Substitutions in a minibinder against glycerol-3-phosphate cytidylyltransferase

The target, glycerol-3-phosphate cytidylyltransferase from Roseobacteraceae: MPGVIKRPIQPSRSVLTYGRFDGFQTSHAKLLADLSSMGTEVIVGCATDAFCAQVGNRAATPFETRRAILESCRYVTRVIAWDSWDQRRTDIVNYNVSVLALRGGNPGMIEDLHDIVQVVNLPAGPIPHWNNTTLKSA

The starting binder, 81 residues with three helices: HEVVFTEEQVEEMMRELQDEDDAAVFQIASEMQRFLDALRRLREKLGLSPGDPIYRRIHRRLSRELARAVQQFLRNRERNQ

Computed backbone of the complex, before any changes:
Amino acid sequence: MPGVIKRPIQPSRSVLTYGRFDGFQTSHAKLLADLSSMGTEVIVGCATDAFCAQVGNRAATPFETRRAILESCRYVTRVIAWDSWDQRRTDIVNYNVSVLALRGGNPGMIEDLHDIVQVVNLPAGPIPHWNNTTLKSA
Amino acid sequence: HEVVFTEEQVEEMMRELQDEDDAAVFQIASEMQRFLDALRRLREKLGLSPGDPIYRRIHRRLSRELARAVQQFLRNRERNQ
Repeated sequence: MPGVIKRPIQPSRSVLTYGRFDGFQTSHAKLLADLSSMGTEVIVGCATDAFCAQVGNRAATPFETRRAILESCRYVTRVIAWDSWDQRRTDIVNYNVSVLALRGGNPGMIEDLHDIVQVVNLPAGPIPHWNNTTLKSA
Repeated sequence: HEVVFTEEQVEEMMRELQDEDDAAVFQIASEMQRFLDALRRLREKLGLSPGDPIYRRIHRRLSRELARAVQQFLRNRERNQ
């Protein structure tokens, strides 16, 4: 029997992000790779179909398919369902999250989480090209 | 400012967000959906037509609120490029 020296358990450092991840592309893979460099685990909160519909940003691909694709990504440790605006504090506690990565800054409906997690701001996505007379009037 | 969004305009704006995938997009999409839902409820639950003065007053208020949310979203987008 070989002699066994147990290695110390390395501390986990989980990185959490949220998104729809509809139509998985190289930009999603690059994002997840970047997140994997910030910690030892990457957790993705993937928006459910019901949540997408509730917020008016429907996904073309069903949640189960989007989840399965994310789980196949080598950078992703775990996928959890994202179905409410206020679940983030609970998720951070339940999964012992060290880093919360937010794209587009911290919108006004996101509570301040700096007391329990390191918040990292990721560059925002493209600016929509809304060619709309009403917007020009406002 | 007499800003009035039509439902068609808001639906088009939401379609243009379908290619984006972050929390700020979800937030502004939610504001747009609430706008559409509120107008639908006026027609379906209260029986108000778009020509009704009560409908028009609420429509204008909802439009002003949405315009502020849209401008905030765009400012945050520019700041975080």

On the target, the site includes a loop around R20, a largely hydrophobic patch formed by A47, F51, C52, V55, W82 and W85, a glycine-rich loop following R103, and a long stretch from A124 through W130 to A138. All structures and outcomes here are in silico predictions, not measurements. Each design is made from, and compared with, the best so far, called the working design.

1. What do H1Y and Q9Y do together? Binder H1 has no lasting contact with the target, while Q9, in the first helix, hydrogen-bonds to target N132 and T134. The pair comes out behind in the prediction. The binder can no longer be placed reliably, so its new contacts are unknown. A bulky ring may fit poorly where the amide was, but neither substitution is tested alone.

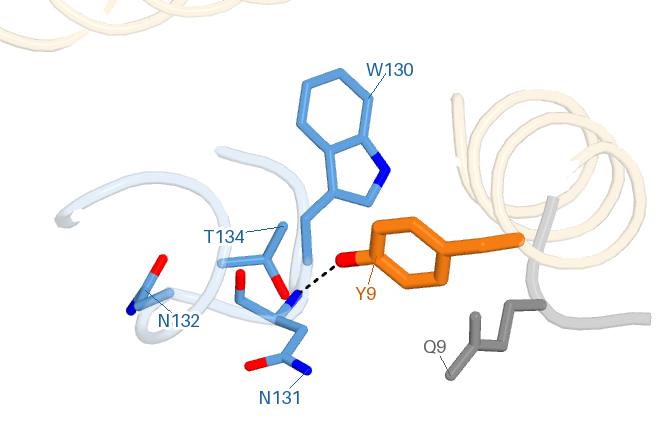
Binder Q9Y near target W130, N132 and T134, with the old side chain gray, the new one orange and target residues blue. Here and below, any dashes link polar atoms that lie close in one sampled model; the description keeps to bonds found in a majority of the models.

2. How does the binder fare with M13V and F26T? M13 rests against target W130 and makes a backbone hydrogen bond to it, and F26, in the second helix, fills the hydrophobic patch. Predicted binding is weaker, and the binder's position becomes uncertain. Both replacements are shorter and beta-branched, so either could cost nonpolar contact or unsettle a helix.

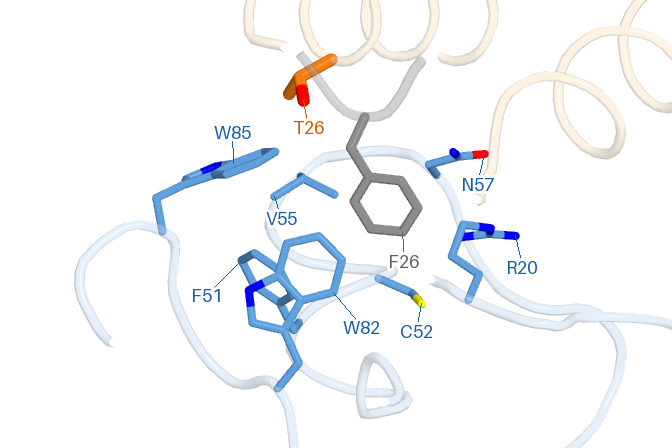
Binder F26T among target R20, F51, V55, W82 and W85.

3. What about F26M alone? The binder's phenylalanine touches target R20, A47, F51, C52, V55, N57, W82 and W85. This is a predicted gain, and M26 enters the working design. Methionine gives up N57 and W85 but keeps the rest, while binder E20 gains a backbone hydrogen bond to target R20 and contact with P126. A flexible hydrophobic chain may fit the patch more comfortably than a rigid ring, letting the nearby binder loop settle.

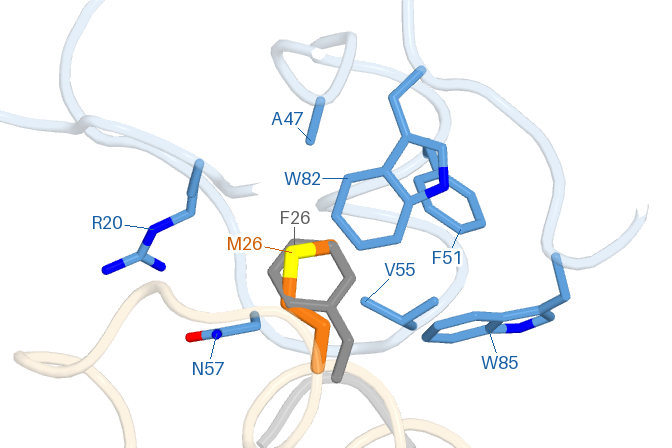
Binder F26M with target R20, A47, F51, V55, W82 and W85.

4. Next door, binder Q27 now lies against target W85. What follows from Q27Y? Predicted affinity rises, and Y27 is carried forward. The tyrosine keeps W85 and also reaches target M109. Its broad aromatic face probably suits tryptophan and methionine better than a polar amide does.

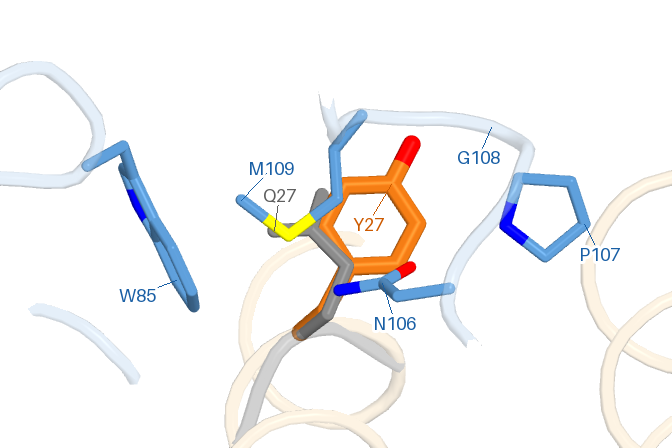
Binder Q27Y beside target W85, G108 and M109.

5. What happens when two loop aspartates are lengthened, D21E and D22E? Binder D21 hydrogen-bonds to target H28 and to the backbone of target R20, F21 and D22, while the binder's own D22 forms a salt bridge with target R103. The result is a large predicted loss, with no dependable placement of the binder. The charges are unchanged, which suggests that reach matters: an extra methylene could push a carboxylate past its partners. The two substitutions' shares cannot be separated.

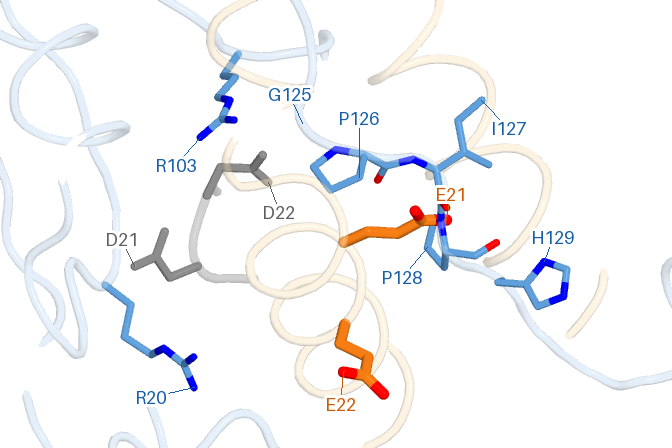
Binder D21E and D22E, laid onto the earlier design's pose, near target R20, R103 and P126.

6. Binder Y27 contacts target W85 and M109. How does Y27L compare? It comes out behind in the prediction. Leucine touches the same residues, so the contacts alone do not explain the difference. Being hydrophobic is apparently not enough, and the size or flatness of the ring may matter.

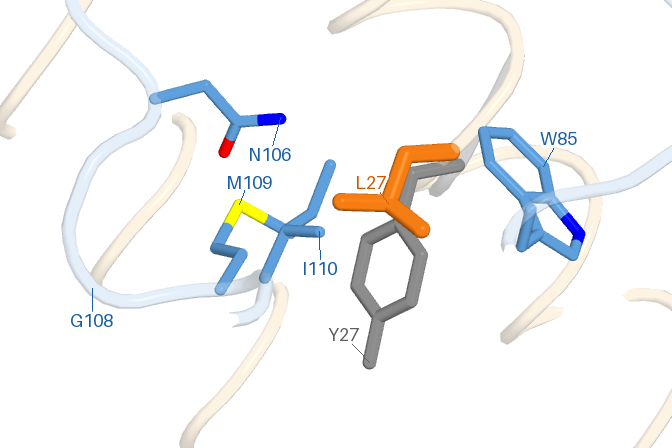
Binder Y27L beside target W85 and M109.

7. What is the effect of E16D, in the first helix, where the binder's glutamate leans on target W130? Predicted binding is essentially unchanged, and E16 stays. Aspartate keeps the contact and adds a hydrogen bond to W130. Other contacts appear around target T133 to L135, but binder M13 loses its hydrogen bond to W130 and binder D22 its salt bridge to target R103. These shifts may simply cancel.

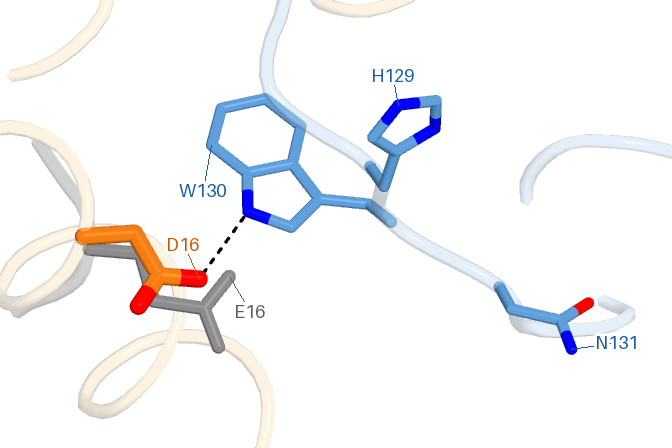
Binder E16D beside target H129, W130 and N131.

8. In the working design, binder Q9 only grazes target N132 and T134. Does Q9T make a difference? The prediction is about level, so Q9 remains. Threonine sits against T134, while binder V3 loses its contact with that residue. This peripheral position seems to accept a smaller polar side chain without profiting from it.

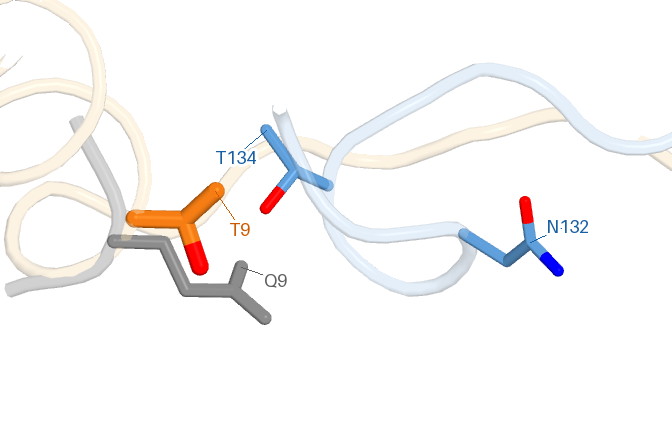
Binder Q9T near target N132 and T134.

9. What does Y27N do to the binder position facing target W85 and M109? Predicted affinity falls. Asparagine still touches both, and contacts are even gained elsewhere, including a hydrogen bond from binder R77 to the backbone of target P126. Glutamine, leucine and asparagine all trail tyrosine here, which points to the large aromatic surface as the useful feature.

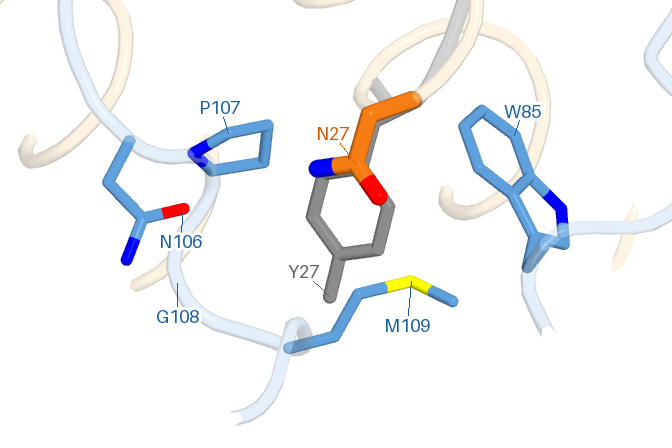
Binder Y27N near target W85, G108 and M109.

10. Near the binder's N-terminus, F5 lies against target T134 and L135. Where does F5H leave things? There is no appreciable predicted change, and F5 is retained. Histidine holds on to T134 but not L135, suggesting that this hydrophobic contact contributes little.

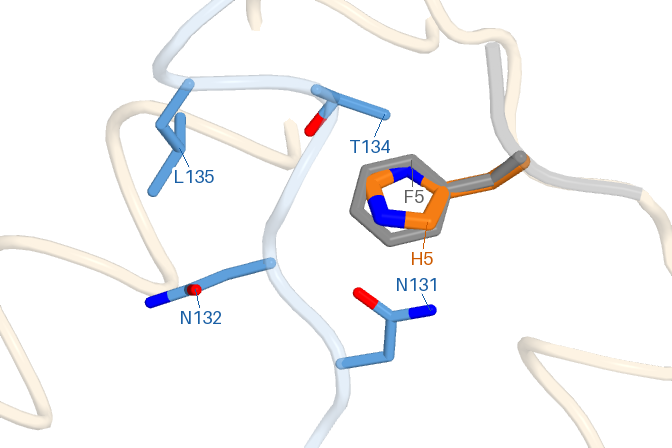
Binder F5H next to target T134 and L135.

11. What comes of combining E20Y and R77Y? Binder E20, in the loop after the first helix, touches target P126, and R77, in the third helix, touches target A124 and G125. Predicted binding is stronger, and both tyrosines join the working design. Y20 lies against target P126 and P128, with a hydrogen bond to the P126 backbone and a backbone hydrogen bond to target R20. Y77 covers target G104 and A124 through P128, hydrogen-bonding to the G125 backbone. Prolines and glycines offer surfaces that rings can lie against and exposed carbonyls that hydroxyls can reach, which probably explains the result, though the credit belongs to the pair. The salt bridge from binder D22 to target R103 disappears, so it seems dispensable.

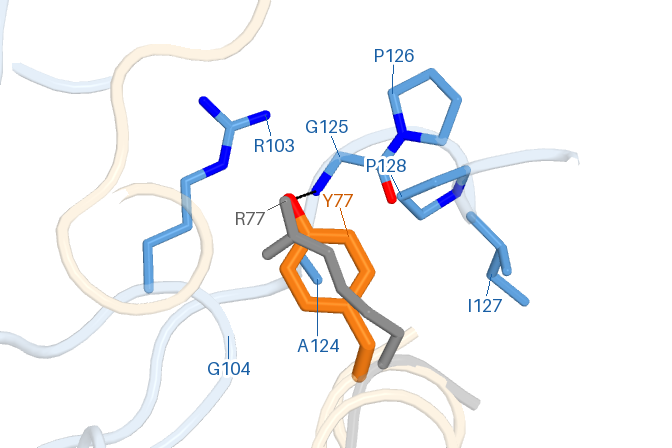
Binder R77Y along target G104 and A124 through P128.

12. How do Y20D and A67L turn out? Binder Y20 sits on target P126 and P128, while A67, in the third helix, is just within reach of target A138. Predicted affinity falls sharply. D20 only skims the target, lacking the tyrosine's hydrogen bonds, and binder Y77 loses its bond to target G125. L67 does meet A138, but binder V3 loses that contact and V70 leaves target L135. Stripping the ring from the prolines is a plausible cause, although the leucine may contribute.

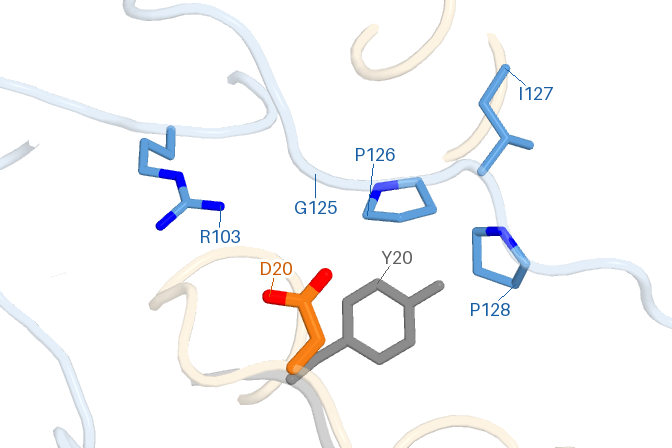
Binder Y20D near target G125, P126 and P128.

13. What if two alanines in the second helix grow, through A24V and A29L? Binder A24 touches target G104, and A29 lies at the fringe of target V55, G56 and N57. The design comes out far behind in the prediction. V24 adds target P107 and L29 meets N57, yet binder Y20 loses its backbone hydrogen bond to target R20, and binder V4 its bond to target T134. Extra bulk at either position may nudge the binder out of register.

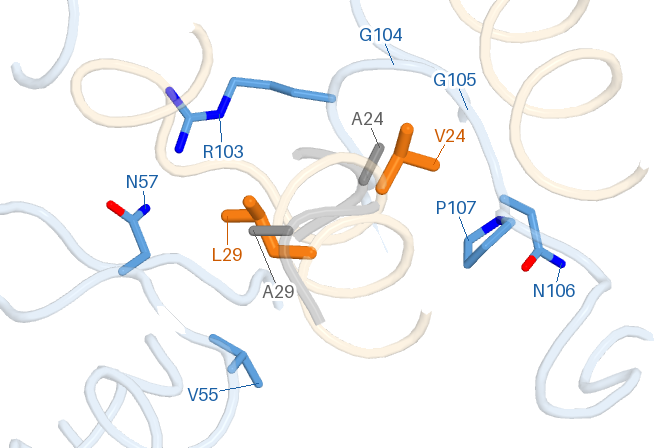
Binder A24V and A29L with target V55, N57, G104 and P107.

14. Binder N76, in the third helix, has only marginal contact with target G104. What does N76Q bring? Predicted binding holds about steady, and N76 is kept. The longer amide reaches target G105 and P107, while binder N80 loses G104, apparently an even trade.

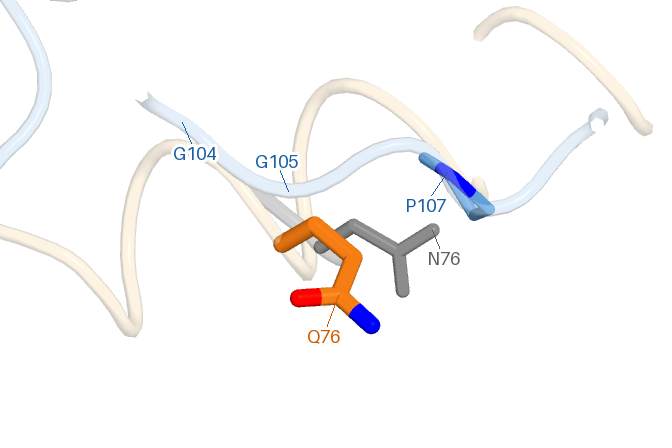
Binder N76Q beside target G104, G105 and P107.

15. With binder A24 against target G104 and A29 near target V55 to N57, what do the polar substitutions A24E and A29Q yield? The predicted loss is large. E24 touches G104 and G105, and Q29 touches N57. Binder Q18 and Y20 both lose backbone hydrogen bonds to target R20, with Q18 bonding to N57 instead. Since polar and nonpolar pairs alike disturb this loop, size is a likelier problem than polarity.

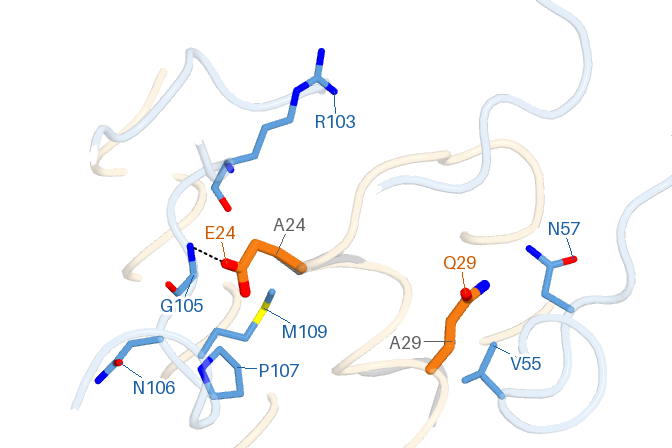
Binder A24E and A29Q with target V55, N57, R103 and G105.

16. What results from pairing A24E with N76D? Both original binder residues face target G104, A24 closely and N76 loosely. Predicted binding is much weaker. E24 still touches G104, and D76 stays at the margin. Binder D22 regains its salt bridge to target R103, but binder Y77 loses its hydrogen bond to target G125. Position 29 is untouched, so suspicion of position 24 grows, although placing either new carboxylate near the loop's backbone carbonyls could be costly.

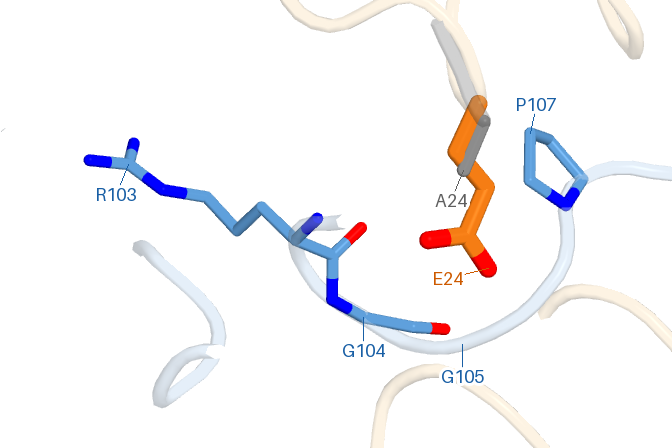
Binder A24E beside target R103, G104, G105 and P107.

17. What do A24Q and Y77F do together? Binder A24 meets target G104, and Y77 spans G104 and A124 through P128, with a hydrogen bond to G125. Predicted affinity drops steeply. Q24 extends to target P107. F77, lacking the hydroxyl, loses the hydrogen bond and its contact with G125 and P126, and binder Q81 also loses its bond to G125. The missing hydroxyl and crowding at position 24 are both credible causes. Every design that enlarges A24 fares badly in the prediction, but each carries a second substitution.

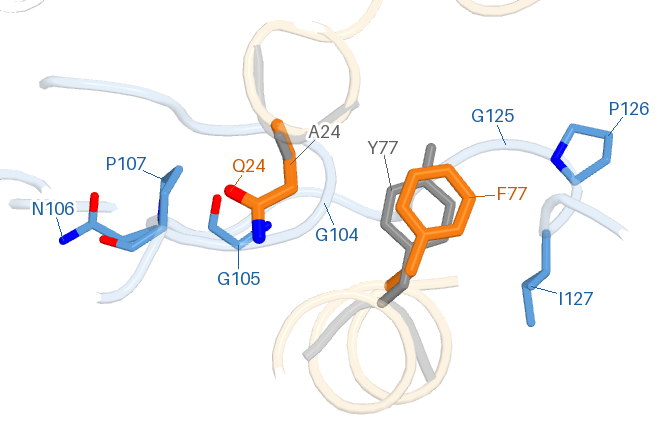
Binder Y77F and A24Q with target G104, P107, G125, P126 and I127.

The best design overall is number 11, which carries E20Y, F26M, Q27Y and R77Y. It comes out far ahead of the starting binder in the prediction, with a confidently modelled interface.

Its sequence: HEVVFTEEQVEEMMRELQDYDDAAVMYIASEMQRFLDALRRLREKLGLSPGDPIYRRIHRRLSRELARAVQQFLRNYERNQ

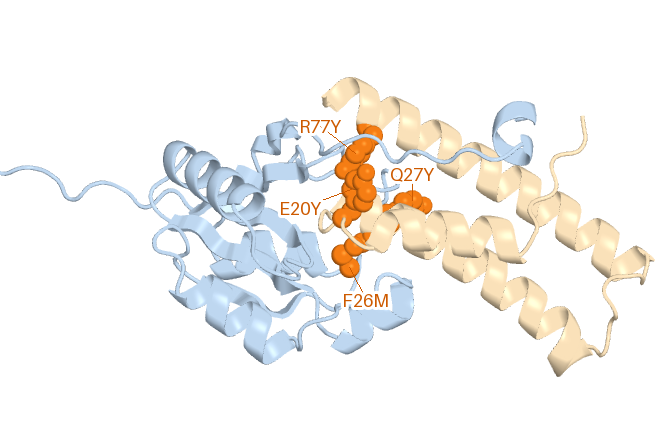
The whole final complex, with the target pale blue, the binder pale orange and side chains that differ from the start as orange spheres.

For this target, the predictions favor a flexible hydrophobic side chain, methionine, at binder position 26, in the patch around target F51, V55 and W82. Beside it they favor a large aromatic at 27, which in the best design rests on target W85, P107 and G108. Tyrosines at binder 20 and 77, favored as a pair, cover the target's A124 to P128 stretch and hydrogen-bond to its backbone. The short aspartate at binder 21 appears worth keeping for its network with target R20, F21, D22 and H28. Binder M13, L17, M32, V70, F73 and L74 surround target W130 with nonpolar surface, though their individual importance is untested.

The predictions argue against leucine or amides at binder position 27 and, on the evidence of paired substitutions only, against lengthening the aspartates at 21 and 22, enlarging the alanines at 24 and 29, or replacing the tyrosines at 20 and 77. Binder positions 5, 9, 16 and 76 tolerate modest substitutions with no predicted benefit, so a side chain's fit appears to matter more than merely reaching another target residue.